# Designing an antibody Fv against a phage head-tail adapter protein

The target was a phage head-tail adapter protein.

Target sequence: MAGINRTKISEKLYKQLDKKGLLKEIKILRIGKNAYKEKLNDLYVCTVKGFYYRKETRINISATESATLNSNYSERVLIIYDEESKKIKQDDYFTLAETKYKIIDTGNAENIIYDMQLDRS

Starting Fv: VH: QVQLLQGGAGLLKPSETLSLTCAVYGGSVSDDDWSWIRQPPGKGLEWIGEISDSGITNYNPSLESRISISVDTSKNQVFLRVRFVTAADTAVYFCSGEDDEVIIAISLGIWGQGTMVTVSS VL: DIVMTQSPLSLPVTPGEPASISCRSSQSVQLFSELSALVWYLQKPGQAPHLLIYLESRRASGVPGRFSGSGSGTDFTLKISRVEVEDVGVYYCMQELFLPPTFGQGTKLEIK

Predicted starting complex, target first:
Amino acid sequence: MAGINRTKISEKLYKQLDKKGLLKEIKILRIGKNAYKEKLNDLYVCTVKGFYYRKETRINISATESATLNSNYSERVLIIYDEESKKIKQDDYFTLAETKYKIIDTGNAENIIYDMQLDRS
Amino acid sequence: QVQLLQGGAGLLKPSETLSLTCAVYGGSVSDDDWSWIRQPPGKGLEWIGEISDSGITNYNPSLESRISISVDTSKNQVFLRVRFVTAADTAVYFCSGEDDEVIIAISLGIWGQGTMVTVSS
Amino acid sequence: DIVMTQSPLSLPVTPGEPASISCRSSQSVQLFSELSALVWYLQKPGQAPHLLIYLESRRASGVPGRFSGSGSGTDFTLKISRVEVEDVGVYYCMQELFLPPTFGQGTKLEIK
Repeated sequence: MAGINRTKISEKLYKQLDKKGLLKEIKILRIGKNAYKEKLNDLYVCTVKGFYYRKETRINISATESATLNSNYSERVLIIYDEESKKIKQDDYFTLAETKYKIIDTGNAENIIYDMQLDRS
Repeated sequence: QVQLLQGGAGLLKPSETLSLTCAVYGGSVSDDDWSWIRQPPGKGLEWIGEISDSGITNYNPSLESRISISVDTSKNQVFLRVRFVTAADTAVYFCSGEDDEVIIAISLGIWGQGTMVTVSS
Repeated sequence: DIVMTQSPLSLPVTPGEPASISCRSSQSVQLFSELSALVWYLQKPGQAPHLLIYLESRRASGVPGRFSGSGSGTDFTLKISRVEVEDVGVYYCMQELFLPPTFGQGTKLEIK
């Protein structure tokens, strides 16, 4: 089987996102830690373009917990890998549409695209 | 939104060359990728090939030796040619392009109305 | 080529009841950990196919909320929570992770 290069399809999808204006500008911040200073400013890391998406995660239910089945979502953002985005680390955060997100895992796909796992704050 | 208008039905004899056009309205043929797909009567769908916004083509290996896809920027049209047709090439032929609001890697978002092509036995 | 296998091939449904269509790929079409290059189309009688679902689970513009897509890297499901008469036609899954992109055989949904 002449398989498709995942890199090529990832680039085609990112091209579609960019062409359609679906990439949002995201300012990545890092918690500035200073043990003895009370005034702590967030450290600026980089500004990147990203595509937020959400995927429902199905969980087999026991008879006792059916109400929580459909509330579990995996929230993610796609960000192209480049000189700016490679500065991003786990626990960096950003705000999008007034919701704060922390990056749990950068999800580097072959140094082409990050598929980052997010958690809401 | 882009709209695709295909030509009328075609009747061909074996060994002739099938030539189809797809007129693009509401957008420029040079801004998007375009695909051709066919559907034999009462049967499923087969992707024929694509042409990118930079003119690069990719064809289904099953048809590659007989297929050419091209664009005419002055007429804002996409073309399909299939050489040496047989009765097996009898099908409805669709052109397709990108949809403004969806993200798919292959340009199968919006479809023309279809052109019936019959190759006599 | 990647083989996409749909089931059932024929699906008679009473209006108002749910419907579920399965699509299985011969190889994983998972693009990233949470995305698959899996698309659903509906071809109504006498029409060209039109897009319902892309990236496994995202509805195209104008597609009613009663349609939902889910799955894993090889097993995918399209669900219609309450079938309406206008939902009749042939449903196709398609993978686009591998060239050539390939379609399932189609599932004909009809009112019984």

Every structure and binding outcome described here was predicted by computation, and none was measured.

## Candidate 1: L:R58G

For L:R58G, predicted binding was essentially unchanged from the baseline, the best design so far. (H: and L: mark the binder's heavy and light chains, each numbered sequentially; target residues have no prefix.) The CDR-L2 arginine had only grazed target F51, Y53 and R54, and glycine made no stable contact. A hydrogen bond from L:S33 to R76 also disappeared. The arginine seemed dispensable, but the starting design remained the baseline.

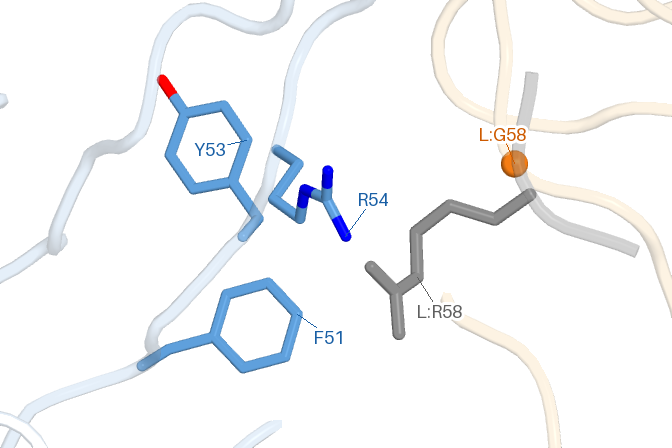
L:R58G beside target F51, Y53 and R54, with the old side chain gray, the new one orange and target residues blue. Here and below, any dashes link polar atoms that lie close in one sampled model; the description keeps to bonds found in a majority of the models.

## Candidate 2: L:F32R, L:L35Y and L:F98W

Together, L:F32R, L:L35Y and L:F98W reduced predicted binding. In CDR-L1, L:F32 had nestled among target S10, L78, A109, I113 and D115, and L:L35 against Y53; L:F98 in CDR-L3 had met I4. The new complex could not be modelled reliably. Placing a charge in the phenylalanine's partly hydrophobic site was a plausible cause, although no replacement was tested alone. None was kept.

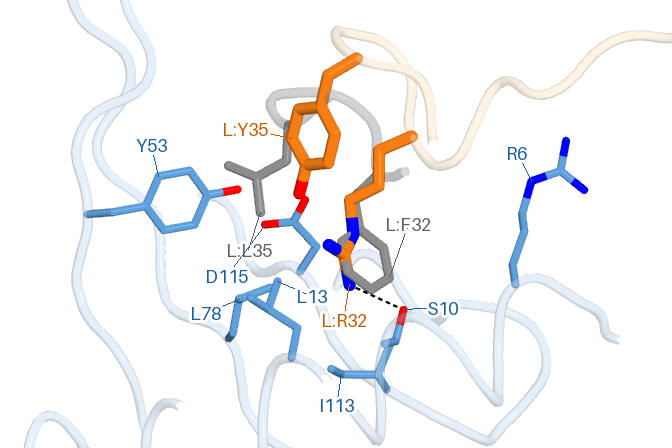
L:F32R and L:L35Y with target R6, S10, L13, Y53, L78, I113 and D115.

## Candidate 3: L:L99F

L:L99F was predicted to be roughly neutral for binding. The CDR-L3 leucine had brushed A2 and I4 near the target's N terminus. Phenylalanine found no lasting partner, although L:L97 gained packing against R6. The position appeared too peripheral to profit from a larger hydrophobic group, and the baseline stood.

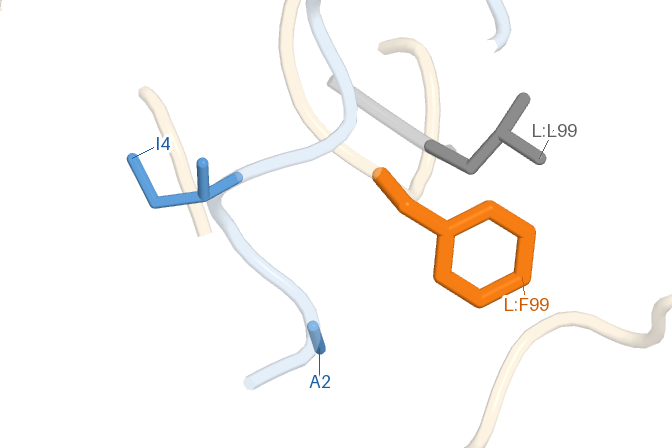
L:L99F near target A2 and I4.

## Candidate 4: L:S33E

L:S33E merited a look because it hardly moved predicted binding. The CDR-L1 serine had hydrogen-bonded to target R76. Glutamate could in principle have formed a salt bridge there, but it only skimmed R76 and D115. The acidic D115 may have offset any attraction to the arginine. Serine was retained.

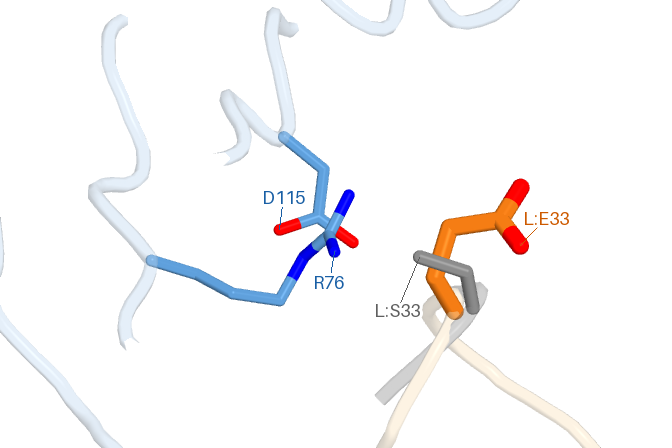
L:S33E beside target R76 and D115.

## Candidate 5: H:E98T

For H:E98T, predicted binding was weaker than the baseline's. This CDR-H3 glutamate had engaged a helical stretch of the target through a hydrogen bond to Q16 and a salt bridge with K19. No dependable pose emerged with threonine, which probably lacked both the reach and the charge for this role. The replacement was discarded.

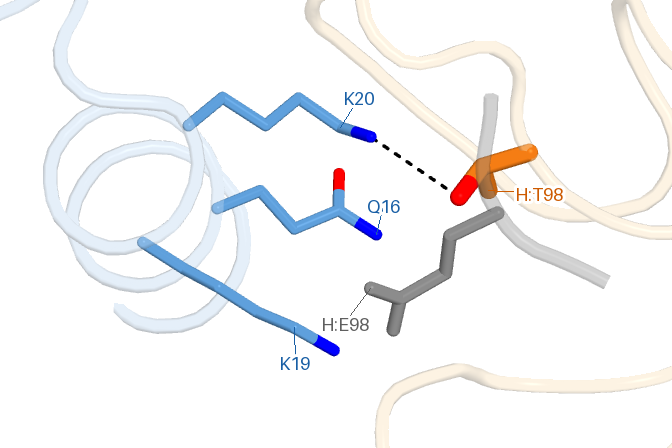
H:E98T with target Q16, K19 and K20.

## Candidate 6: H:D33Y

What H:D33Y did was reduce predicted binding. The CDR-H1 aspartate had formed salt bridges with target K12 and K15, about one helical turn apart. The candidate's placement was uncertain, but neutral, bulky tyrosine presumably could not stand in for a compact carboxylate beside these lysines. The baseline kept its aspartate.

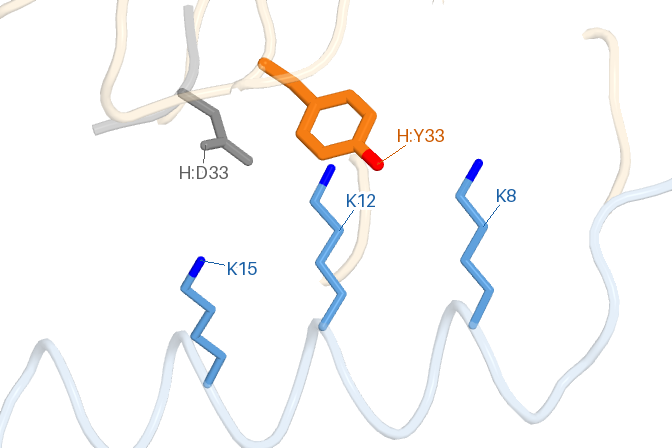
H:D33Y with target K8, K12 and K15.

## Candidate 7: L:F98T

L:F98T was predicted to benefit binding. Phenylalanine had rested against target I4, whereas threonine lay against N5. Elsewhere, H:I106 gained packing with I9, and L:L97 with R6. The smaller, polar side chain may have suited asparagine and let nearby residues settle against the helix, although the L:L97 contact had also appeared in candidate 3 without benefit. This candidate became the baseline.

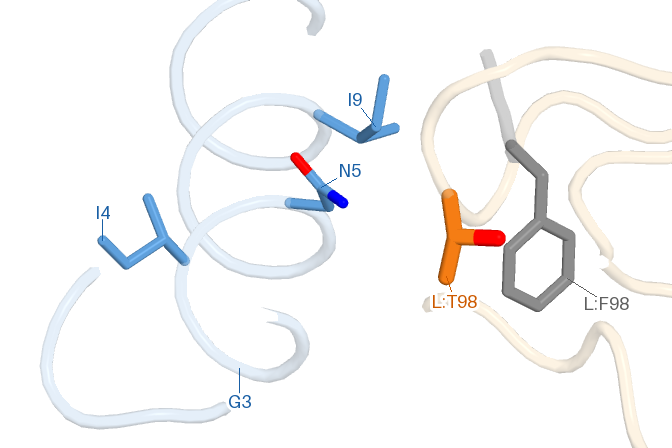
L:F98T among target G3, I4, N5 and I9.

## Candidate 8: H:I103T, L:L31V and L:E96R

The combination of H:I103T, L:L31V and L:E96R was instructive because it impaired predicted binding. H:I103 in CDR-H3 had covered target L13, L17 and L22. L:L31 had lightly touched R6, I9, S10 and L13, and L:E96 had just reached I9. Threonine may have been too small and polar for the leucine patch, but without a trustworthy pose or separate tests the cause stayed open. All three were dropped.

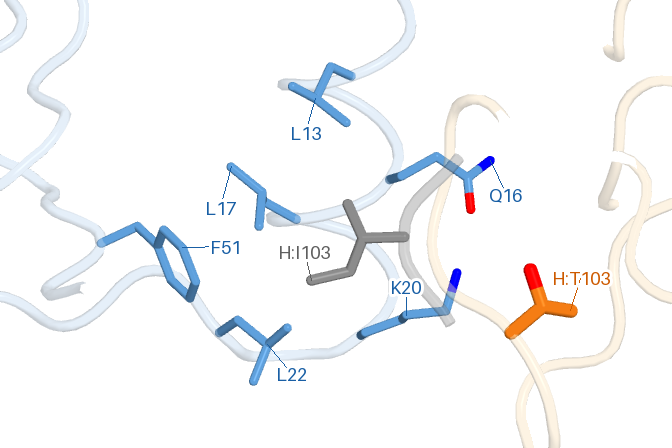
H:I103T laid onto the earlier design's pose, with target L13, Q16, L17, K20, L22 and F51.

## Candidate 9: H:I103Y, L:E34A and L:R58F

With H:I103Y, L:E34A and L:R58F, predicted binding improved on the baseline. In CDR-L1, L:A34 gave up glutamate's salt bridge with target R76 and its packing against Y53, K55 and S74. It still leaned on R76, kept a backbone hydrogen bond to K55 and added one to D115. L:F58 met the aromatic rings of F51 and Y53, where arginine had offered little. H:Y103, however, left the leucine patch and only grazed Q16 and K20.

Meanwhile, H:E98 moved its salt bridge from K19 to K12, H:E50 lost its bridge to K12, H:D31 lost its backbone bond to K19, and L:L31 gained packing with R6. A better fit against the target's strands may have outweighed the losses, but no single replacement could be credited. All three entered the baseline.

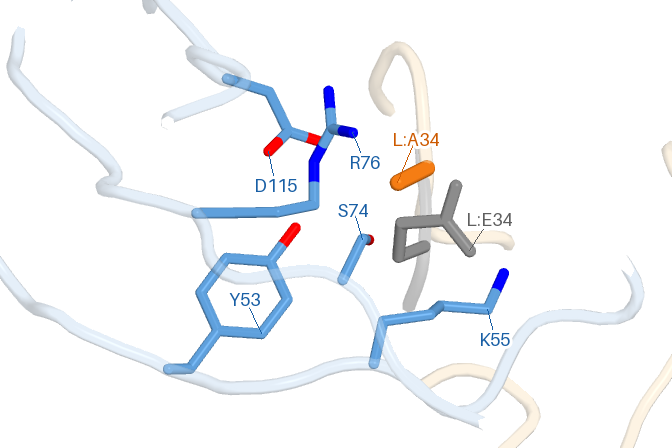
L:E34A with target Y53, K55, S74, R76 and D115.

## Candidate 10: H:I104L and L:S33K

The joint effect of H:I104L and L:S33K was to boost predicted binding. In CDR-H3, leucine settled against target L13, L17 and F51, which isoleucine had scarcely touched. L:K33 preserved serine's packing and backbone hydrogen bond with D115, adding a salt bridge to D105 and contact with G107 in a target loop. Better hydrophobic shape, charge pairing or both could have explained the gain. The pair was carried forward.

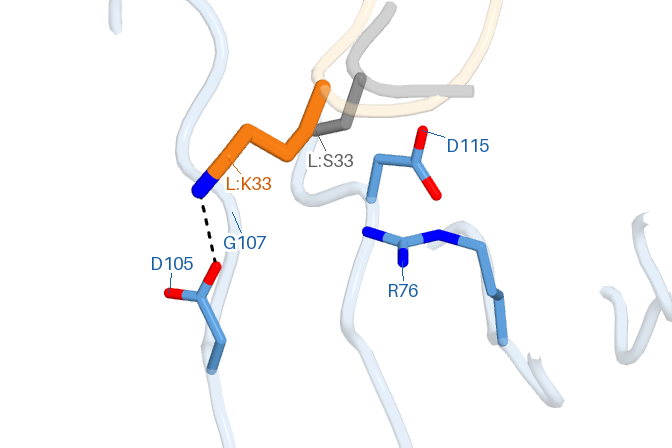
L:S33K with target R76, D105, G107 and D115.

## Candidate 11: L:L35I

L:L35I was computed to be about neutral for binding. Isoleucine maintained leucine's contact with target Y53 and also reached L78. These strand residues seemed to accept either aliphatic shape, and the added contact brought no clear advantage. Leucine stayed.

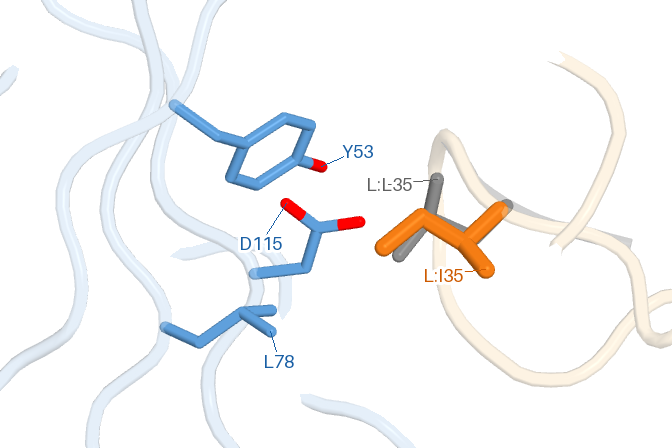
L:L35I beside target Y53, L78 and D115.

## Candidate 12: L:L31Y

L:L31Y deserved attention because it severely impaired predicted binding. The CDR-L1 leucine had fitted against target R6 and I9, with a backbone hydrogen bond to R6. Tyrosine kept that bond and the I9 contact but lost the R6 packing, while neighboring L:F32 lost its hold on L13. The ring may have disturbed the loop's fit against the helix, though these modest changes only partly explained so large a penalty. The baseline was retained.

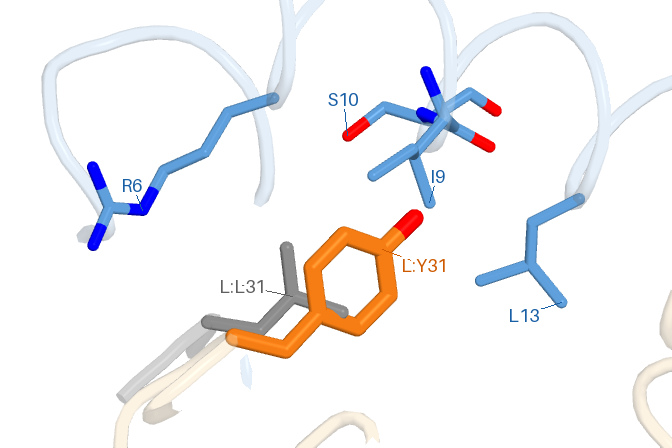
L:L31Y with target R6, I9, S10 and L13.

## Candidate 13: H:D33W, H:D53W and L:L31W

For H:D33W, H:D53W and L:L31W, predicted binding fell far below the baseline. H:D33 had paired with target K12, H:D53 in CDR-H2 with K15, and L:L31 had lain against R6 and I9. No convincing arrangement was found for the new complex. Lost charge pairing and excess bulk were both consistent with candidates 6 and 12, while the share due to H:D53W was unknown. None was adopted.

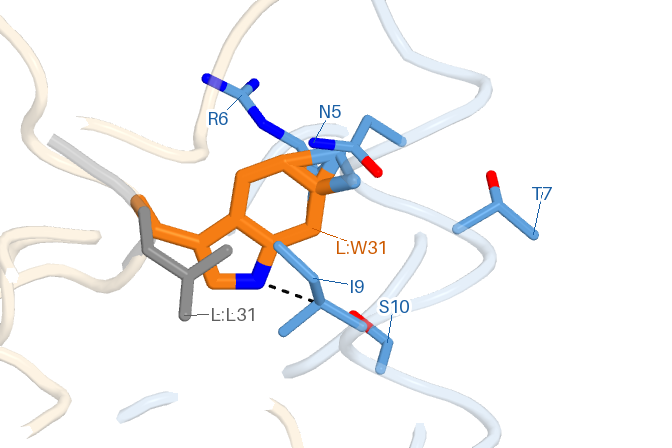
L:L31W with target N5, R6, T7, I9 and S10.

## Candidate 14: L:E96Y

What L:E96Y did was strengthen predicted binding. The CDR-L3 glutamate had made only glancing contact with target N5 and I9; tyrosine packed against I9, plausibly because a ring suited that nonpolar side chain better than a carboxylate. CDR-H3 contacts also shifted. H:Y103 gained L13 and L17, while H:L104 released L13, L17 and F51 and formed a backbone hydrogen bond to Q16. Part of the benefit may therefore have been indirect. The replacement joined the baseline.

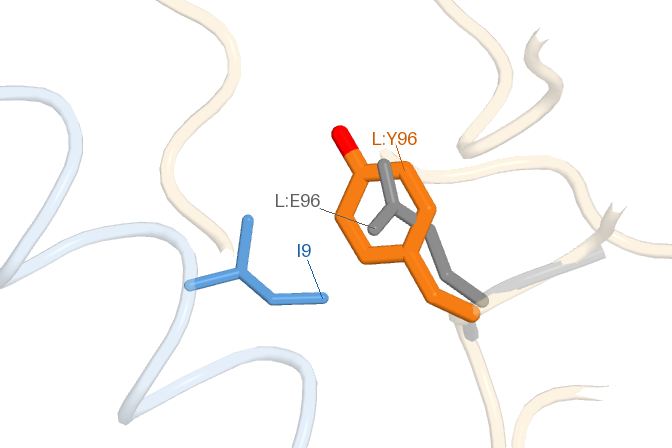
L:E96Y beside target I9.

## Candidate 15: L:S57F

L:S57F was predicted to be broadly neutral for binding. The CDR-L2 serine had hardly reached target K55, whereas phenylalanine lay against both Y53 and K55. The contacts did not explain why this extra packing brought no gain, and the baseline stood.

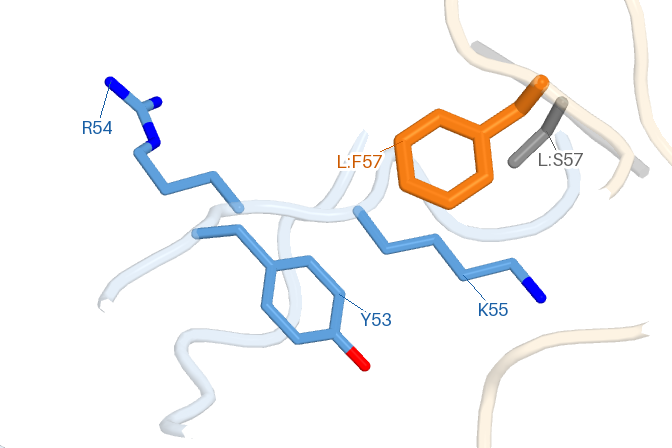
L:S57F with target Y53, R54 and K55.

## Candidate 16: H:D31N, L:L31D and L:Y96L

The set H:D31N, L:L31D and L:Y96L was informative because it greatly impaired predicted binding. H:N31 brushed target K19, where aspartate had lacked a stable contact. L:D31 lost leucine's packing and backbone hydrogen bond, only skimming R6, I9 and S10, and L:L96 scarcely reached I9. H:Y103 also lost L13 and F51, and H:L104 its bond to Q16. Removing L:L31 was a reasonable suspect given candidate 12, but losing the favorable L:Y96 could also have mattered. The set was rejected.

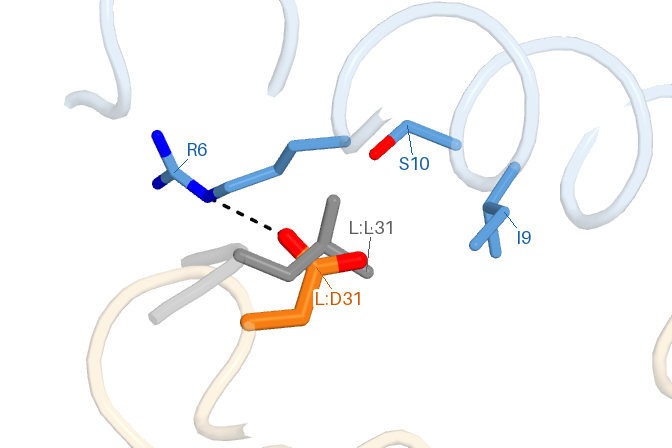
L:L31D with target R6, I9 and S10.

## The resulting design

Candidate 14 was the best overall, with a confidently modelled interface and far better predicted binding than the start. It carried H:I103Y, H:I104L, L:S33K, L:E34A, L:R58F, L:E96Y and L:F98T.

Final Fv: VH: QVQLLQGGAGLLKPSETLSLTCAVYGGSVSDDDWSWIRQPPGKGLEWIGEISDSGITNYNPSLESRISISVDTSKNQVFLRVRFVTAADTAVYFCSGEDDEVYLAISLGIWGQGTMVTVSS VL: DIVMTQSPLSLPVTPGEPASISCRSSQSVQLFKALSALVWYLQKPGQAPHLLIYLESFRASGVPGRFSGSGSGTDFTLKISRVEVEDVGVYYCMQYLTLPPTFGQGTKLEIK

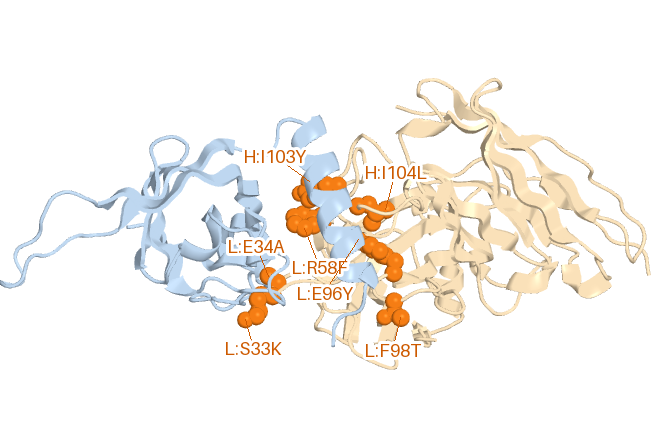
The whole final complex, with the target pale blue, the binder pale orange and side chains that differ from the start as orange spheres.

## What the predictions favored

Along the target's helical lysines, the predictions favored acidic partners: H:D33 and H:E98 for K12, and H:D53 for K15. The nearby hydrophobic surface took leucine at L:31 and tyrosine at L:96 against I9, H:A105 against I9 and L13, and H:Y103 across L13, L17, L22 and F51. At L:98, threonine was preferred to phenylalanine.

Toward the strands, L:F32 spanned S10, L13, I113 and D115, while L:K33 and L:A34 made backbone hydrogen bonds to D115. The lysine's salt bridge with D105 did not persist in the final model. Leucine or isoleucine served at L:35, L:F58 met Y53, and L:E56 paired with K55. Support for the replacements at H:103, H:104, L:33, L:34 and L:58 came only from combinations.

Larger rings at L:57 and L:99 offered no predicted advantage. The changes to avoid were exchanging the lysine-facing acids for neutral residues and replacing L:L31: every candidate that altered this leucine had weaker predicted binding, although only tyrosine was tested alone.